Interviewer: The target is nucleoside 2-deoxyribosyltransferase from Trypanosoma: MSRVYIAGPAVFNEDMGGTYYDRVRTALGMHGVVPLIPVDNMVSGAGEIRAKNLEMIRHCDAVIADLSPFRSHEPDCGTAFEVGYAAALGKTVLTFTSDRRSMREKYGGAFDASGRTVEDFGLPFNLMLCDGTEVFDSFDAAFHHFLRQRSEWRGCDCSGGVRS

The starting antibody Fv, numbered sequentially along each chain, is: VH: QVQLVQSGAEVKKPGASVKVSCKAFGYNFTYYAMHWVRQAPGQGLEWVGWIIIGKGDTNYAQKFQGRVTMTRDTSISTAYMELSRLRSDDTAVYYCARDLFDRGSLPIWGQGTMVTVSS VL: DIQMTQSPSSVSASVGDRVTIACRASESIDESLNWYQQRPGKAPQLLIYAADIRLSGVPSRFSGSGSGTDFTLTINSLQPEDFATYYCQQFVNNLATFGGGTKLEIK

Predicted starting complex, target first:
Amino acid sequence: MSRVYIAGPAVFNEDMGGTYYDRVRTALGMHGVVPLIPVDNMVSGAGEIRAKNLEMIRHCDAVIADLSPFRSHEPDCGTAFEVGYAAALGKTVLTFTSDRRSMREKYGGAFDASGRTVEDFGLPFNLMLCDGTEVFDSFDAAFHHFLRQRSEWRGCDCSGGVRS
Amino acid sequence: QVQLVQSGAEVKKPGASVKVSCKAFGYNFTYYAMHWVRQAPGQGLEWVGWIIIGKGDTNYAQKFQGRVTMTRDTSISTAYMELSRLRSDDTAVYYCARDLFDRGSLPIWGQGTMVTVSS
Amino acid sequence: DIQMTQSPSSVSASVGDRVTIACRASESIDESLNWYQQRPGKAPQLLIYAADIRLSGVPSRFSGSGSGTDFTLTINSLQPEDFATYYCQQFVNNLATFGGGTKLEIK
């Protein structure tokens, strides 16, 4: 049974992610996929939260990460860290954002409000979060991609094989 | 157990109105849109419209514009569809159906409500 | 509104047969197409959404394919419980349209 870590800052929404996490649990459950959701650990200390989140990532089969603008045009730092941690472990990482515009489009030019240069790589966020794979525009698009990759892989077990 | 339970059958005369209810069980009612779909006897499925339960926003198929109103009462987890100025060709089974991601995929359906319009 | 043309309107087949049902959109709907099964006297049941995503519990003999304007539902090795009516449905710009349906009858 596939386990998917749900990365993102939805816990900081007014409903503490209630709508989002319920939709995630429902959608994954319809396909026999287990959502690993940080708020389900029911821990409250910063160190305990971090340790439990990293443990869930170590045991997941894939990460779906919400890299939508959070507090600014930039994604949540905690989520960005989790993406990097999962990538270092060789996990499948699927990302989405509500705003796929390039950073130059998001900031409206070559400089931010503080006069710092804005990256010009045509990417929707910092280049360290981009591994060349598609950045989806929604959770459901990322999850549909996960389902298609899982199904295509299972359906191709006889492809290119040598029989004796 | 996720379930949608609709109100009972209705018999109406032409020119009247009907209001069908759909009570939701086993899930967070305000988190999902609700659709209404009808089926005349021996005919195919016809989409009437939808309501985003949390916000109350609606959209209706063009042929029902001006005759249909979709509402909800979140305190009793119930959605409503009211169809006015009824005609004999409004005779159908009316279904409510719950969306998955507000993208029109309908995994959960009510049992249907027969509305008969006859003079 | 986007029109959905479904063909054939009916088909007679035997248990074990392979059946293909077509659905065509009047303009591109990308992958926003769903397939439903409806048994007589029952509400429709969702089989496939986003053109090719099969719900858990739906038998693997059901498959969907297509994108843009042309879509198919294929049923391999028909079973007695598969004799029903099948509908495609699109949802683009917050509006849905169903195809006319395909009645699958036992031969």

Designer: Every structure and outcome here comes from computational prediction, not from measurement.

Interviewer: With H: and L: marking the binder's heavy and light chains, H:P107 in CDR-H3 rests against target M30. Does H:P107V give the target a stronger predicted partner?

Designer: No, a weaker one, so the starting design remains our template. The variant cannot be placed reliably on the target. Valine is also nonpolar, so the loss may lie in how proline's ring shapes the loop.

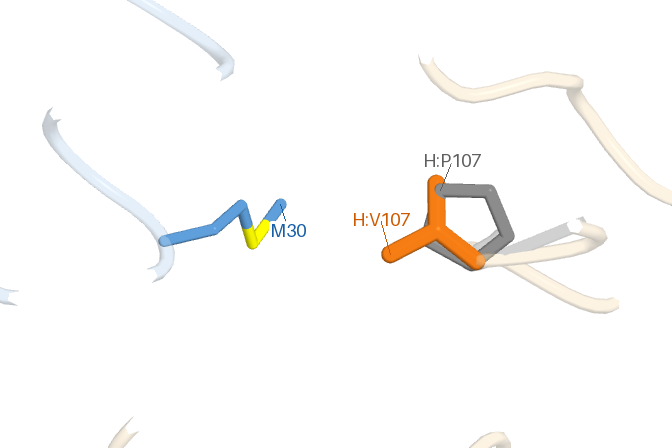
H:P107V beside target M30, with the old side chain gray, the new one orange and the target blue. The close-ups each come from a single predicted structure, whose polar contacts are dashed; the discussion ignores those that don't recur across predictions.

Interviewer: H:R103 forms a salt bridge with target D140, while framework residue L:Y49 hydrogen-bonds to target H31 and touches H144. Where does H:R103Q/L:Y49F stand relative to the template?

Designer: Behind it in predicted binding, with an uncertain placement. Glutamine lacks the charge and phenylalanine the hydroxyl, so either lost polar interaction could be responsible.

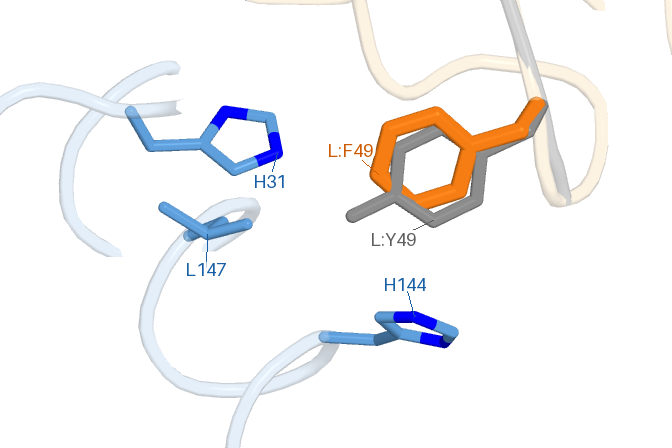
L:Y49F overlaid on the template's pose, near target H31, H144 and L147.

Interviewer: H:Y31 in CDR-H1 lies against target G18, T19 and D22, with a backbone hydrogen bond to R23. Is H:Y31H an upgrade or a downgrade?

Designer: A predicted upgrade, and it becomes the template. Histidine keeps the backbone bond and adds hydrogen bonds to target T19 and D22. Elsewhere, H:N28 loses its bond to D22, and L:D52 gains packing against target R148. A smaller ring with polar nitrogens seems to suit this polar stretch of helix.

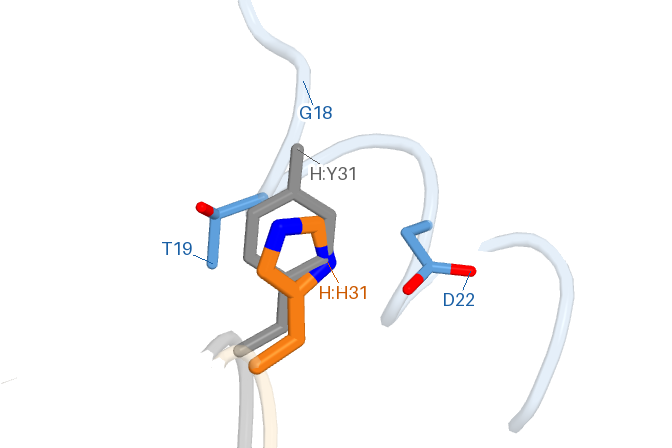
H:Y31H with target G18, T19 and D22.

Interviewer: H:F101 in CDR-H3 contacts target A27 and D140. L:Y49 and, through a backbone bond, L:R54 both engage target H31. If we introduce H:F101A/L:Y49N/L:R54H, should we expect improvement?

Designer: No, expect a steep decline, with no dependable model of the complex. Removing two aromatic rings probably strips packing from both chains, though the three replacements cannot be judged separately.

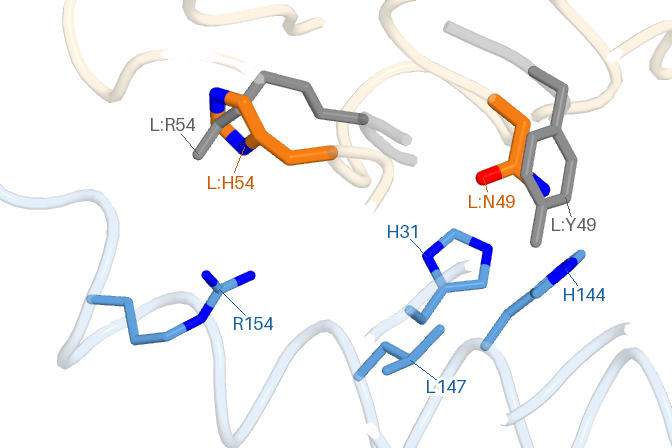
L:Y49N/L:R54H with target H31, H144, L147 and R154.

Interviewer: H:H31Y/L:R54L changes the histidine bonded to target T19 and D22, and the CDR-L2 arginine with the backbone bond to target H31. Is complex formation favoured or disfavoured?

Designer: Disfavoured, in the prediction. Tyrosine resumes its earlier packing without histidine's two added bonds, and leucine only grazes target H31. H:L100 also loses contact with target A27, and H:P107 with M30. Undoing the helpful histidine likely explains at least part of this.

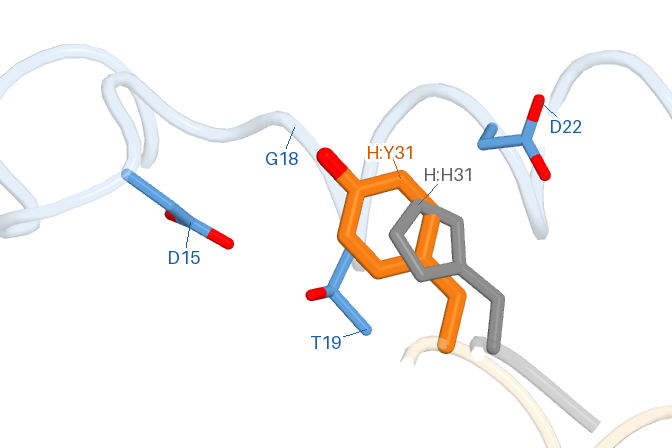
H:H31Y with target D15, G18, T19 and D22.

Interviewer: Next to H:H31 and its bonds, H:Y32 touches target R23 and hydrogen-bonds to T26. L:I53 in CDR-L2 sits against target H144, L147 and R148. Does H:H31Q/H:Y32Q/L:I53W make a stronger partner?

Designer: No, a much weaker one is predicted, and its position is unresolved. Flexible glutamines may replace the two rings poorly, and tryptophan may be too bulky for isoleucine's place.

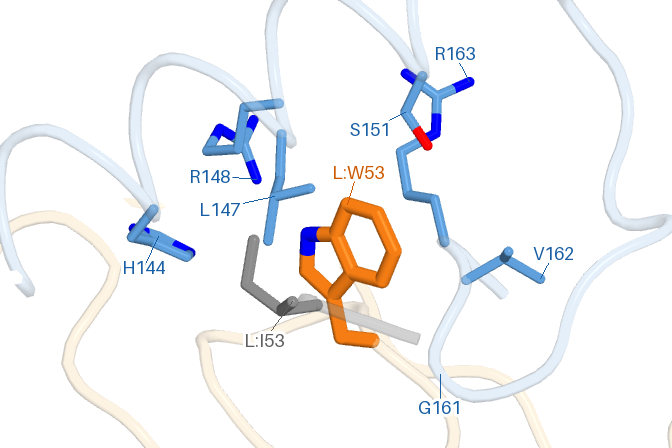
L:I53W with nearby target residues, including H144, L147 and R148.

Interviewer: H:P107 touches target M30, L:D52 pairs with target R148, and L:S56 touches target H31 while bonding backbone to backbone with M30. Where does H:P107V/L:D52Q/L:S56Y stand?

Designer: Far behind the template in predicted binding, without trustworthy contacts to inspect. The valine is already unfavourable alone in the starting design. Neutralising the aspartate and enlarging the serine may add to the cost.

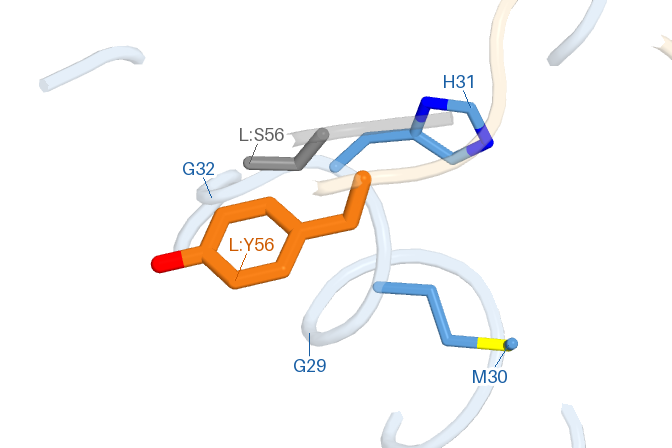
L:S56Y overlaid on the template's pose, beside target G29, M30, H31 and G32.

Interviewer: H:Y32F/L:I53L removes the hydroxyl from the tyrosine bonded to target T26, and reshapes the side chain against target H144, L147 and R148. Upgrade or downgrade?

Designer: An upgrade in the prediction, and both replacements join H:Y31H in the template. Phenylalanine lies against target D22, R23 and T26, while leucine keeps isoleucine's partners. H:H31 gains contact with target G18, H:L100 with T26, and H:F101 with R23. Closer packing may outweigh the lost hydrogen bond, but neither replacement can take the credit alone.

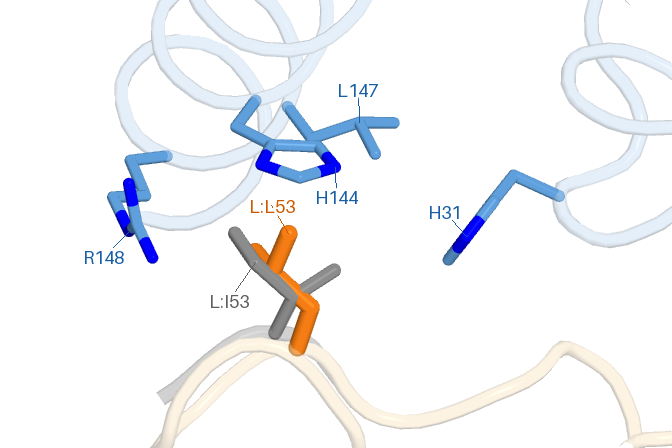
L:I53L with target H31, H144, L147 and R148.

Interviewer: With H:F32 now covering target D22, R23 and T26, should we expect H:F32L to improve the binder?

Designer: No, expect a large decline, and no clear binding arrangement emerges. Leucine is hydrophobic too, which suggests that the position needs the breadth of a flat ring against the helix.

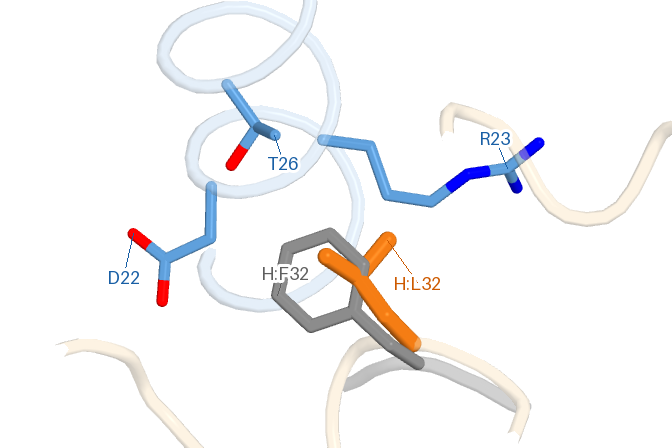
H:F32L with target D22, R23 and T26.

Interviewer: H:M34 in CDR-H1 and L:V92 in CDR-L3 make no consistent target contact, whereas H:P107 meets target M30. Does H:M34L/H:P107L/L:V92T favour or disfavour the complex?

Designer: It is predicted to disfavour it strongly, leaving the geometry uncertain. Losing the proline is a plausible cause, given the result with valine, but the other replacements could contribute.

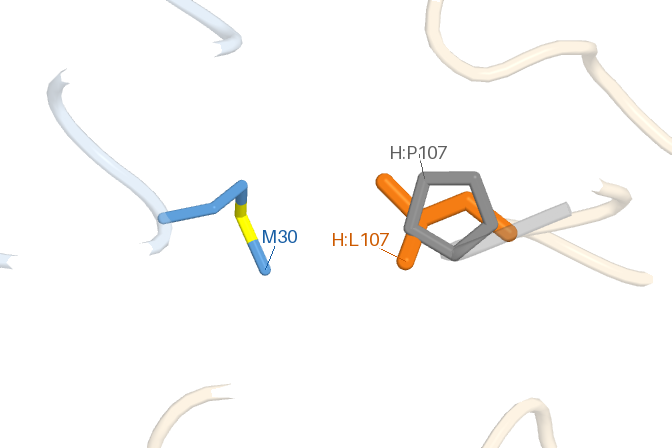
H:P107L beside target M30.

Interviewer: H:M34L/H:S105T/L:D30S changes residues in CDR-H1, CDR-H3 and CDR-L1, none in steady contact with the target. Does it make a stronger partner?

Designer: Yes, a much stronger one is predicted, and all three enter the template. The new residues make no lasting target contact either. The one addition is L:Y49 touching target M30, so the contacts do not explain a gain this large. An indirect effect on loop shape is possible.

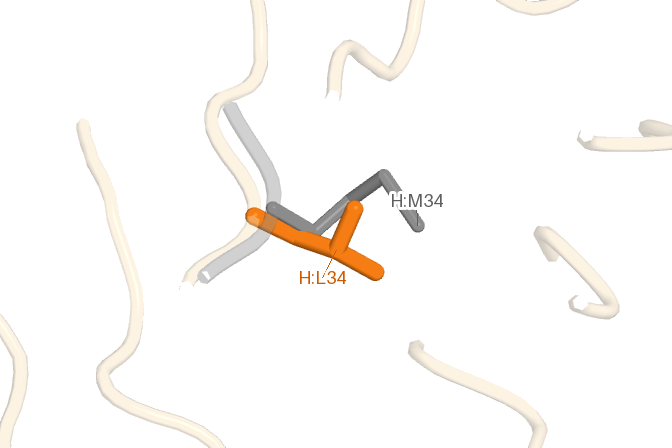
H:M34L, with no target residue close enough to be drawn.

Interviewer: H:N28 only brushes target D22. H:F101 now nestles among target R23, V24, A27, F139 and D140, and L:L53 meets target H144, L147 and R148. Where does H:N28L/H:F101P/L:L53Y stand?

Designer: Far behind the template, by prediction, with no reliable placement. Proline probably cannot replace a ring that spans two target helices, and it may bend CDR-H3. Tyrosine could also crowd the light-chain patch, though no single cause is isolated.

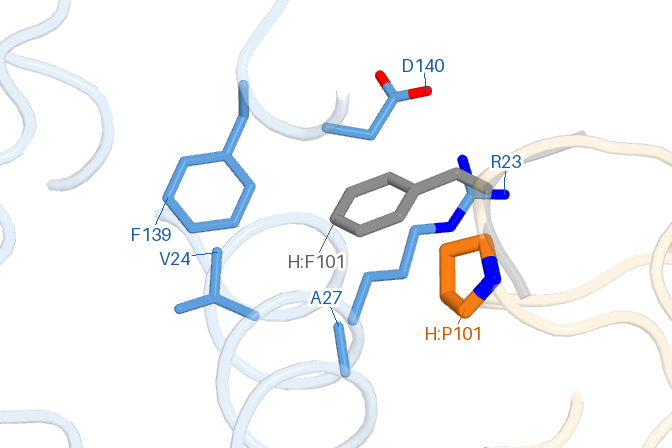
H:F101P overlaid on the template's pose, among target R23, V24, A27, F139 and D140.

Interviewer: H:F32 lies along target D22, R23 and T26, H:R103 pairs with target D140, and H:P107 touches target M30. Is H:F32W/H:R103P/H:P107L an upgrade or a downgrade?

Designer: A large predicted downgrade. Tryptophan keeps the packing and adds a hydrogen bond to D22, and leucine still reaches M30, but H:P103 hardly meets D140. H:D102 loses its salt bridge to R23 and sits near the like-charged D140. H:F101 shifts from target A27 toward Y20, and H:L100 leaves T26. I infer that a rearranged CDR-H3, missing two salt bridges, costs more than the new contacts return.

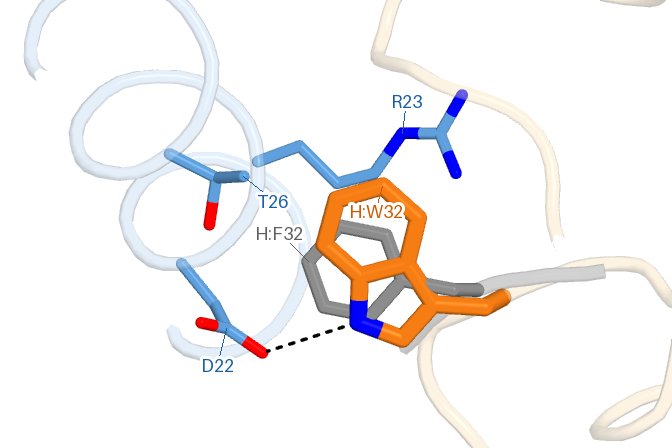
H:F32W with target D22, R23 and T26.

Interviewer: H:F32W/H:R103P/L:V92T replaces the same ring and salt-bridging arginine, along with a valine that has no regular target contact, and leaves H:P107 in place. Should we expect improvement?

Designer: No, expect another large decline. Tryptophan again bonds to target D22, and both salt bridges again disappear, although H:D99 now pairs with target R23. H:F101 loses target A27, and L:Y49 loses M30. Keeping H:P107 is therefore not enough. I suspect H:R103P, but it never appears apart from the tryptophan.

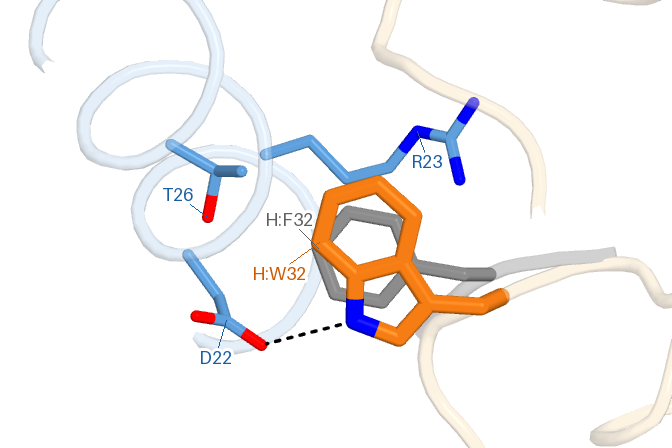
H:F32W in this design, beside target D22, R23 and T26.

Interviewer: H:L100 in CDR-H3 covers target T26, A27 and M30, and L:L55 in CDR-L2 also touches M30. Is complex formation favoured or disfavoured by H:L100D/L:L55I?

Designer: Strongly disfavoured in the prediction, so the template stays. Isoleucine still touches M30, but aspartate retains only T26. Putting a charge on this largely nonpolar patch is the likelier problem, since it would give up water without gaining an opposite charge.

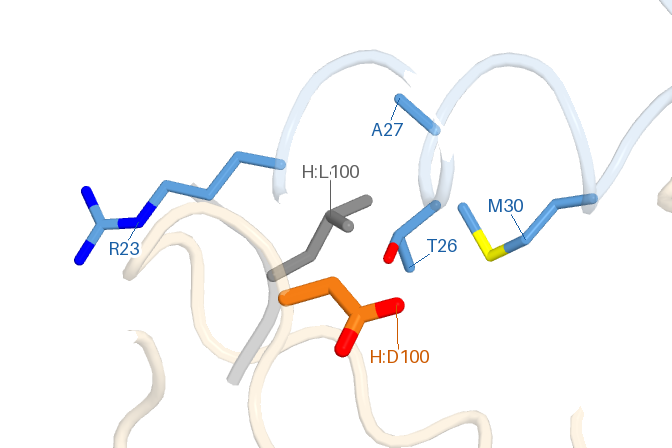
H:L100D with target R23, T26, A27 and M30.

Interviewer: Which design is best overall?

Designer: The one carrying H:Y31H/H:Y32F/H:M34L/H:S105T/L:D30S/L:I53L. It is predicted to bind far better than the start, with a confidently modelled interface. Its sequence is: VH: QVQLVQSGAEVKKPGASVKVSCKAFGYNFTHFALHWVRQAPGQGLEWVGWIIIGKGDTNYAQKFQGRVTMTRDTSISTAYMELSRLRSDDTAVYYCARDLFDRGTLPIWGQGTMVTVSS VL: DIQMTQSPSSVSASVGDRVTIACRASESISESLNWYQQRPGKAPQLLIYAADLRLSGVPSRFSGSGSGTDFTLTINSLQPEDFATYYCQQFVNNLATFGGGTKLEIK

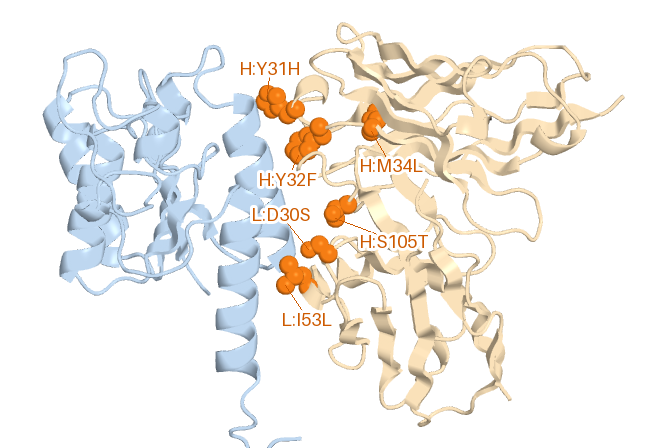
The whole final complex, with the target pale blue, the binder pale orange and side chains that differ from the start as orange spheres.

Interviewer: What does this target want from a binder?

Designer: Along the target helix from G18 to H31, the predictions favour histidine at H:31 for hydrogen bonds to T19 and D22, phenylalanine at H:32 for flat packing, and nonpolar contact around A27 and M30 from H:L100, H:P107 and L:L55. The ring of H:F101 bridges to the neighbouring helix, supported by salt bridges from H:D102 to target R23 and H:R103 to target D140.

On the light chain, they favour keeping L:Y49 against target H31, a medium aliphatic side chain at L:53, and the acidic L:E31 and L:D52 facing target R148, though these preferences rest on modelled contacts or combined replacements. H:M34L/H:S105T/L:D30S helps as a set, without steady target contact.

The predictions go against designs that remove the interface's aromatic rings, add or remove proline at the tested CDR-H3 positions, break the salt bridges, put a large ring at L:53 or bring a charge to H:100.